Designing a minibinder against chorismate mutase I

The surface this binder covers on chorismate mutase I from Bacillota consists of a loop, the helix ends on either side of it, and one face of a neighbouring helix. It mixes hydrophobic side chains with charged ones, many of them acidic. The binder is a mostly helical protein of 87 residues.

Target sequence: MNELEQHREEIDKIDQQLTRLFEERLEKVQKVGEYKKAHDLPIFDADREDAVISKNVERLSNPAFKQEIEDFYRSLMGITKASQEKLMDQDKV

Starting binder sequence: QDLNSPAGLKRKPTRNQLNRAWLIIGRKAQSPAQREVIKEVQRALGGGEGPYSNITVKDLKDLLDALKAADPSFTDDDAAEVLAAVR

A model of the two together, with the target as the first chain:
């Protein structure tokens, strides 16, 4: 009813989409990690991560959110790296 | 096994060990200064099968010290976690 409740409802709708997209992204990142492990490819590339951040900064309609989107993707990629670590087998050597 | 001995420092971890170490580093070293250090090191290593596939334990320890010096958000405990991955 009040303005606060209206904003919270709009945020909740956005959060449903964010959760769905996060799950999809995590699944794809895990498949990429499995592929790289199976093919002896480097799993972490700092230049590639910075390129991902730069690309998504350029997607912003509102450039005032530059720092926020950078922080978001750094945190997001940190979470997905932790998830990749869980999927890697222990060194059997 | 002793990562501080002369033989331990010269050892080259396996590719799987190094990939695990790099994932931990990439997750833990998030400041702009730390990311620049990482990018410079990975670029310097780019002549092999990947930017980070051919380093010794000593090279890794030197990197970890540089990360701690660049920003205190990378701690001694973080460095210990990385070294455990290559033990």

Every structure and outcome here is a computer prediction of binding, and none has been measured. Each mutant is made from the best design so far, called the parent, and is judged against it.

What happens when binder Lys39, which lies against target Ala46 and Asp47 and forms a salt bridge with Asp50, is changed to Arg? The swap is predicted to be tolerated, with no real change, so the parent stays. Arg39 keeps the salt bridge and the Asp47 contact, suggesting that either positive side chain suits this acidic patch.

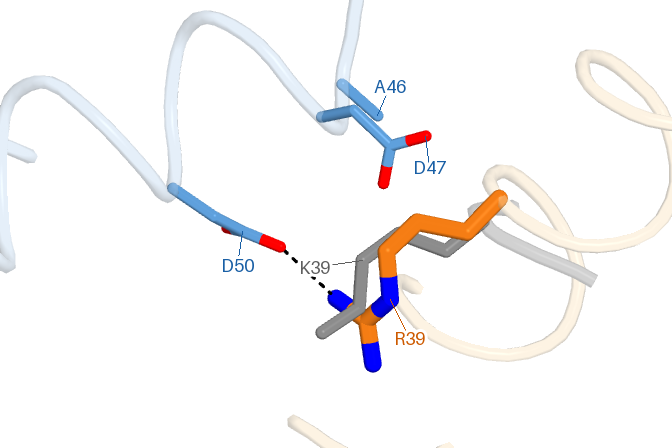
Binder Lys39 to Arg, with the old side chain gray, the new one orange, and target Ala46, Asp47 and Asp50 blue. The close-ups each come from a single predicted structure, whose polar contacts are dashed; the discussion ignores those that don't recur across predictions.

In a binder loop, Tyr52 rests on target Pro42. How does Tyr52 to Ile fare? It is predicted to be strongly advantageous, and this mutant becomes the parent. Ile52 still meets Pro42 and adds a backbone-to-backbone hydrogen bond with target Asp40, while binder Asn19 gains one to the backbone of target Leu41. The compact, branched side chain probably lets the two chains settle closer.

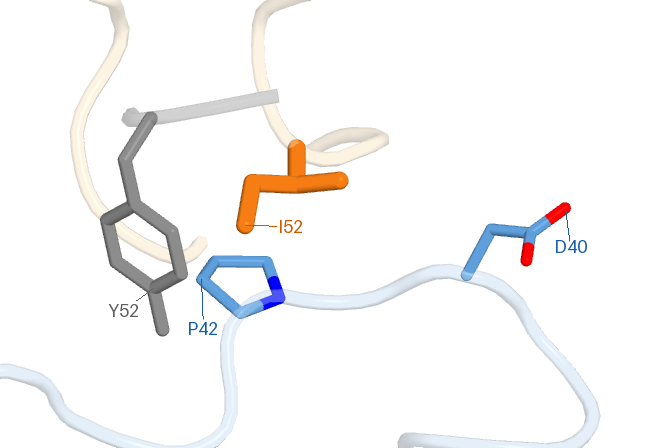
Binder Tyr52 to Ile beside target Asp40 and Pro42, with the old binder overlaid on the new pose.

Leu23, in the binder's second helix, nestles among target Ile43, Lys81, Gln84 and Glu85, while binder Ala85 only grazes target Lys92. What comes of Leu23 to Val with Ala85 to Gln? The pair is predicted to be severely damaging and is dropped. The mutant cannot be placed reliably on the target. Valine may be too short to fill leucine's place, though either swap could be responsible.

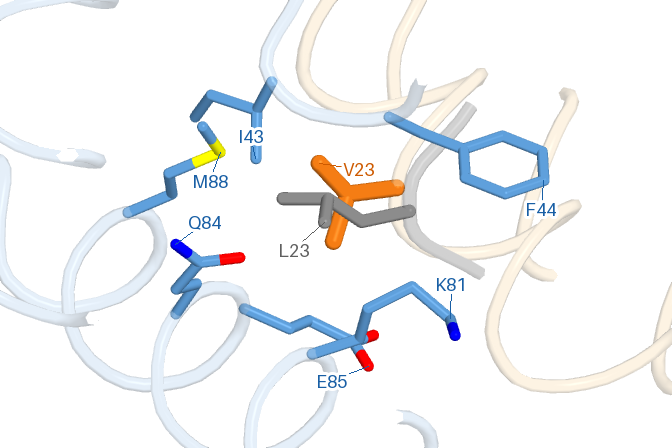
Binder Leu23 to Val among target Ile43, Lys81, Gln84 and Glu85.

Does Gly48 to Pro matter, at a binder loop position that just brushes target Pro42 and Asp45? The prediction is that it is tolerated, with about the same result as the parent, which is retained. Pro48 now leans on Asp45, but the added contact brings no evident benefit.

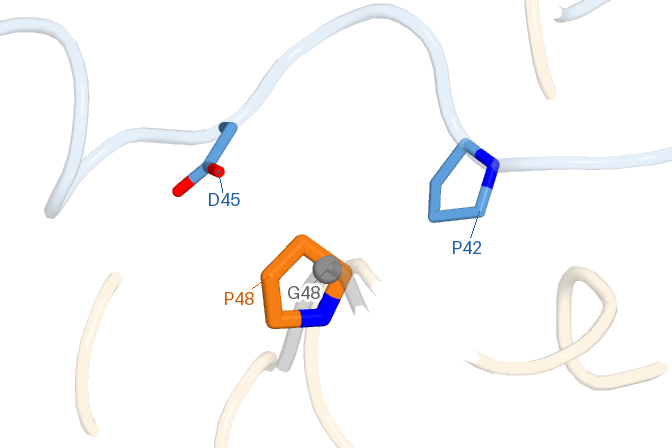
Binder Gly48 to Pro near target Pro42 and Asp45.

Binder Ile52 touches target Pro42 and bonds to the Asp40 backbone, whereas binder Ser53 has no consistent partner. What follows from Ile52 to Asn with Ser53 to Glu? Together they are predicted to be very damaging, and neither is kept. No dependable bound arrangement emerges. Losing a hydrophobic side chain and adding negative charge near an acidic loop are both plausible causes.

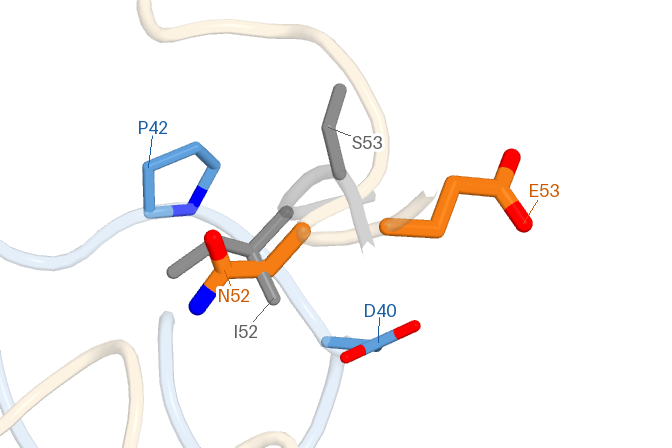
Binder Ile52 to Asn and Ser53 to Glu, with target Asp40 and Pro42.

What about Gln30 to Phe in a binder loop and Ala85 to Gln in its fifth helix, where the old residues only skim target Lys81 and Lys92, respectively? This combination is predicted to be highly damaging, so the parent stands. Neither new residue holds a lasting contact with the target, and the contacts do not explain so large a loss.

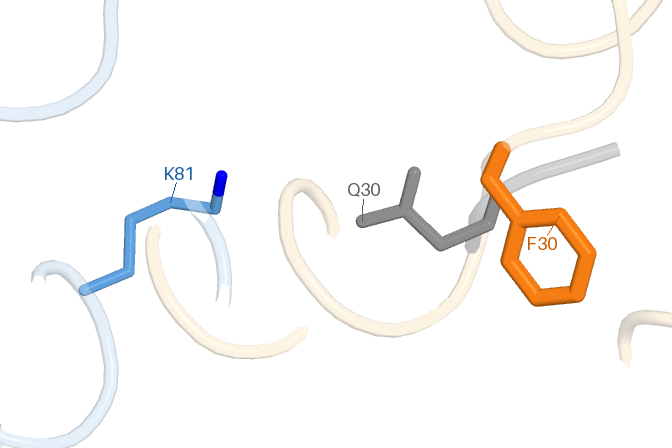
Binder Gln30 to Phe near target Lys81.

Gln34, in the binder's third helix, has no regular target contact, while binder Ile52 engages target Asp40 and Pro42. How do Gln34 to Glu and Ile52 to Gln perform together? They are predicted to be severely damaging and are set aside. Gln52 keeps both partners and bonds to the target Leu41 backbone, and other contacts appear nearby, but binder Asn19 loses its own bond to Leu41. The new polar contacts may not repay the cost of shedding water, although Glu34 could also contribute.

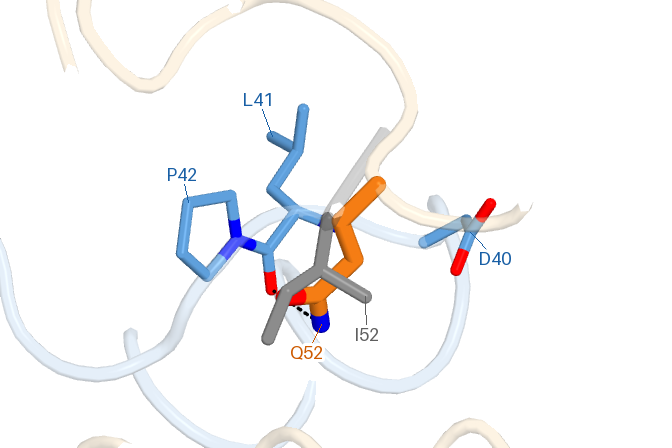
Binder Ile52 to Gln beside target Asp40, Leu41 and Pro42.

Suppose Gly48 to Pro is paired with Gly50 to Thr. These binder glycines lightly touch the target, the first at Pro42 and Asp45 and the second at Leu41 and Pro42. What results? The pair is predicted to be advantageous, and both swaps enter the parent. Pro48 rests on Asp45, while Thr50 remains in only faint contact. Since Pro48 alone made little difference, threonine seems to matter, perhaps by helping proline steady a flexible loop.

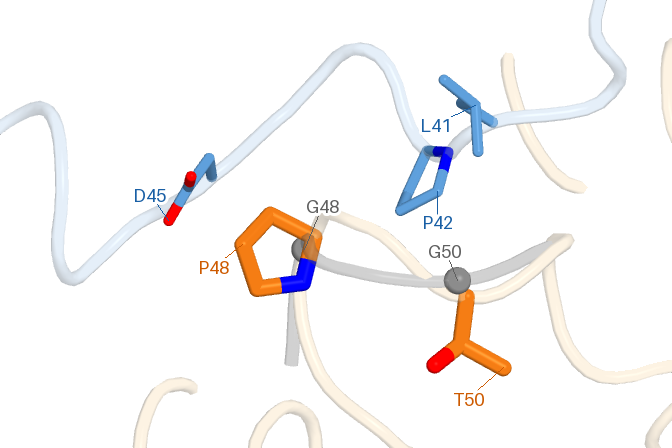
Binder Gly48 to Pro and Gly50 to Thr, with target Leu41, Pro42 and Asp45.

With binder Pro48 against target Asp45 and binder Thr50 grazing target Leu41 and Pro42, what do Pro48 to His and Thr50 to Met do? Their predicted effect is strongly damaging, and the parent is unchanged. His48 hydrogen-bonds to Asp45 and Met50 lies on Pro42, so the contacts give no clear reason. The loop's own shape may count for more than these additions.

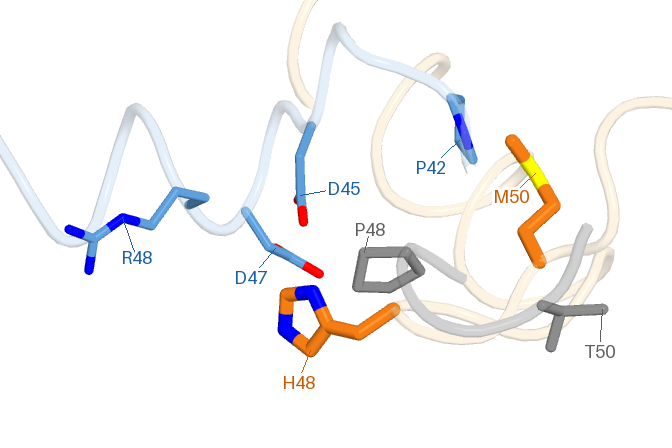
Binder Pro48 to His and Thr50 to Met, with target Pro42, Asp45, Asp47 and Arg48.

How does the binder respond to Ile52 to Pro, at its contact with target Asp40 and Pro42, plus Lys61 to Val, at a fourth-helix position with no stable target partner? The swaps are predicted to be very damaging and are discarded. The mutant's position on the target is uncertain. Proline lacks a backbone NH and restricts the chain, which could disrupt the pairing with Asp40, but Val61 may share the blame.

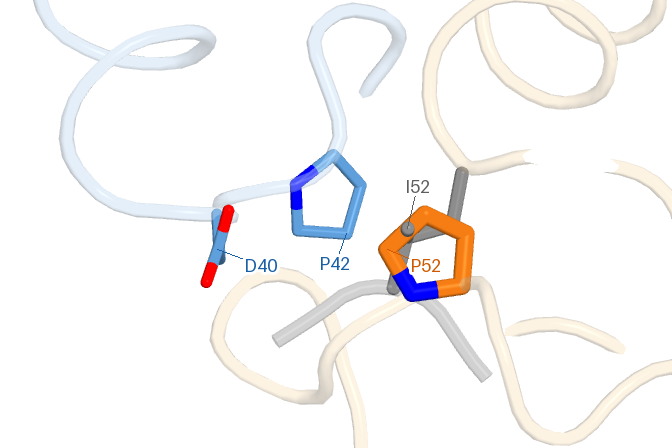
Binder Ile52 to Pro beside target Asp40 and Pro42.

And what of Ile52 to Met alone, at that same binder contact with target Asp40 and Pro42? It is predicted to be severely damaging, so isoleucine stays. Met52 keeps the backbone bond and touches target Leu41 and Pro42, yet binder Asn19 loses its bond to Leu41 and its contact with Pro42. Being hydrophobic is apparently not enough: isoleucine's shape may be what leaves Asn19 well seated.

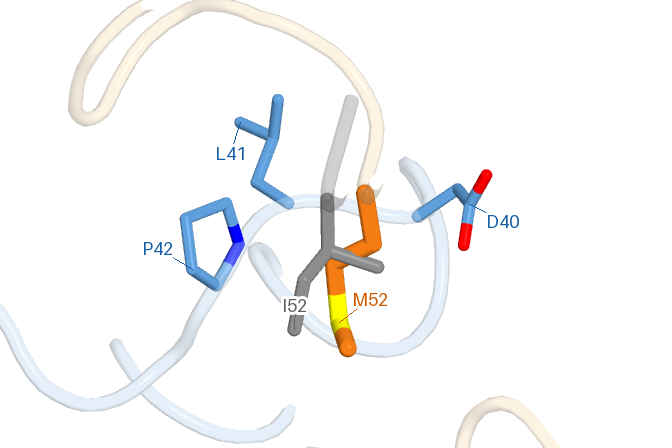
Binder Ile52 to Met beside target Asp40, Leu41 and Pro42.

Binder Arg27 touches target Ala82 and forms a salt bridge with Glu85, while Gln42, in the binder's third helix, hydrogen-bonds to the backbone of target Phe44 and Ala46. What is the effect of Arg27 to Ile with Gln42 to Leu? The change is predicted to be highly damaging and is not adopted. No trustworthy complex results. Neither hydrophobic replacement can make the old polar interactions, which may explain the loss, though their shares cannot be separated.

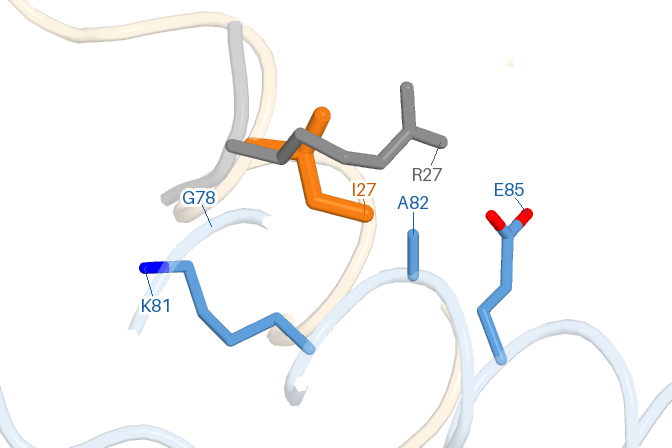
Binder Arg27 to Ile near target Gly78, Lys81, Ala82 and Glu85.

In the binder's second helix, Arg15 forms a salt bridge with target Asp40, and Arg20 forms one with target Asp89 while lying against Met88. Where do Arg15 to Ala and Arg20 to Ala lead? They are predicted to be advantageous, giving a new parent. Ala15 still touches Asp40 and Ala20 still touches Met88, but the salt bridges and some neighbouring contacts vanish. The contacts do not account for the gain. Alanine may favor the helix, and exposed salt bridges are often worth little, but neither swap can be credited alone.

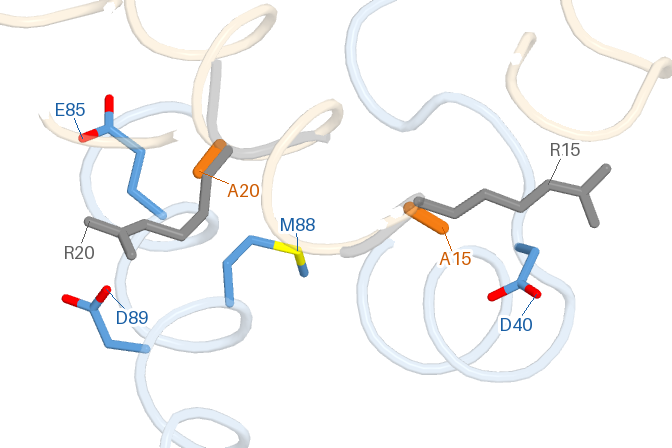
Binder Arg15 to Ala and Arg20 to Ala, with target Asp40, Glu85, Met88 and Asp89.

What does Gln42 to Tyr do to the binder, given that glutamine bonds to the backbone of target Phe44 and Ala46? This swap is predicted to be strongly damaging and is left behind. Tyr42 lies on target Pro42 without those bonds, and binder Pro48 parts from target Asp45. Gains elsewhere, including a salt bridge from binder Lys39 to target Asp47, seem unable to replace glutamine's hold on the backbone.

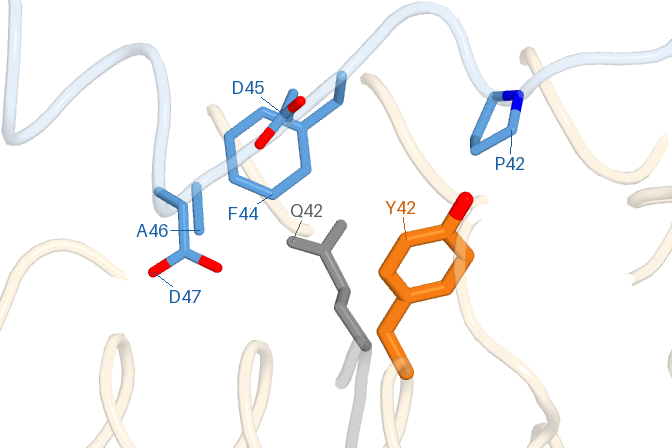
Binder Gln42 to Tyr among target Pro42, Phe44, Asp45 and Ala46.

Binder Pro48 sits against target Asp45. How does Pro48 to Ile compare? It is predicted to be damaging, and the parent keeps proline. Ile48 also touches Asp45, so the difference may lie in how proline's ring shapes the loop alongside binder Thr50.

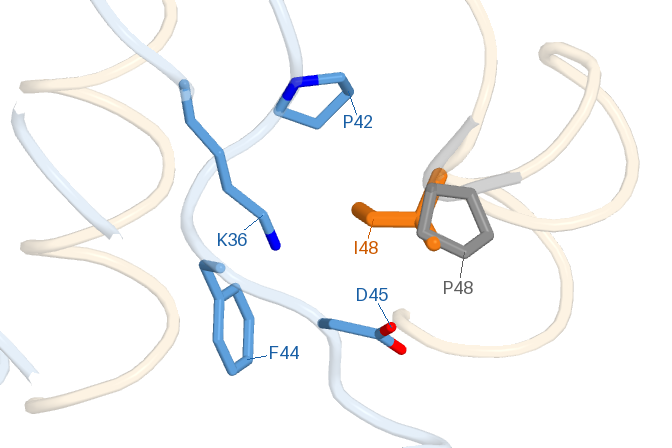
Binder Pro48 to Ile near target Lys36, Pro42, Phe44 and Asp45.

What happens with Gln42 to Gly, where the binder side chain reaches the backbone of target Phe44 and Ala46? The predicted result is severely damaging, and glutamine remains. Gly42 makes no lasting contact and binder Pro48 leaves target Asp45, although binder Trp22 picks up a bond to the Phe44 backbone. With both a bulky and a minimal replacement faring badly, glutamine's hydrogen bonds are the likely key.

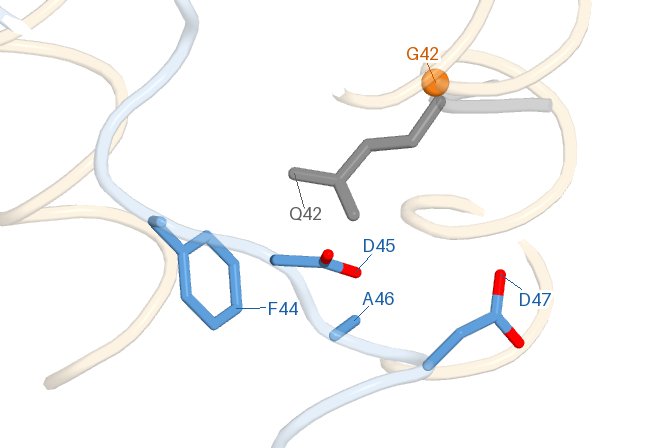
Binder Gln42 to Gly near target Phe44, Asp45, Ala46 and Asp47.

The best design overall carries Arg15 to Ala, Arg20 to Ala, Gly48 to Pro, Gly50 to Thr and Tyr52 to Ile. It is predicted to bind far better than the starting design, and its interface is modelled with confidence.

Final binder sequence: QDLNSPAGLKRKPTANQLNAAWLIIGRKAQSPAQREVIKEVQRALGGPETPISNITVKDLKDLLDALKAADPSFTDDDAAEVLAAVR

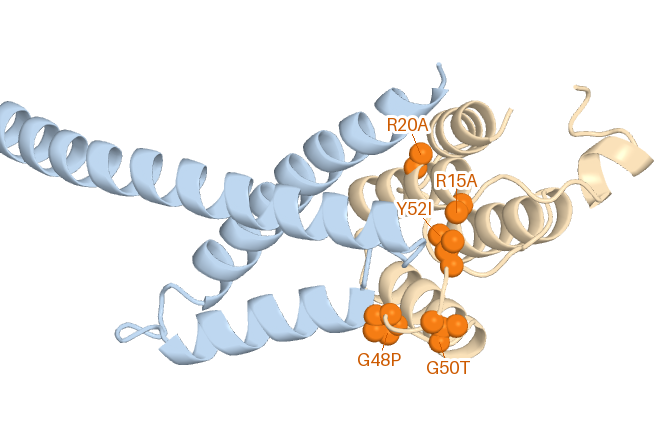
The final complex, with the target pale blue, the binder pale orange and side chains that differ from the start as orange spheres.

The predictions favor a binder that holds the backbone of the target stretch from Asp40 to Ala46. On the binder, that means glutamine at 42 for hydrogen bonding, compact isoleucine at 52 against target Pro42, and Asn19 placed to bond with target Leu41 and Ile43. They also favor proline with threonine at binder positions 48 and 50, and alanines together at 15 and 20.

In the rest of the modelled interface, the binder's hydrophobic Trp22 and Ile38 cover target Phe44, and its Leu23 meets target Ile43. Positive side chains at binder positions 27, 35, 39 and 43 pair with target Glu85, Glu49, Asp50 and Asp47, respectively. Of these positions, only 39 is varied alone, and it accepts lysine or arginine. The predictions argue against replacing binder Gln42 or Ile52, putting bulkier residues into the loop at 48 and 50, and assuming that added contacts make a better design.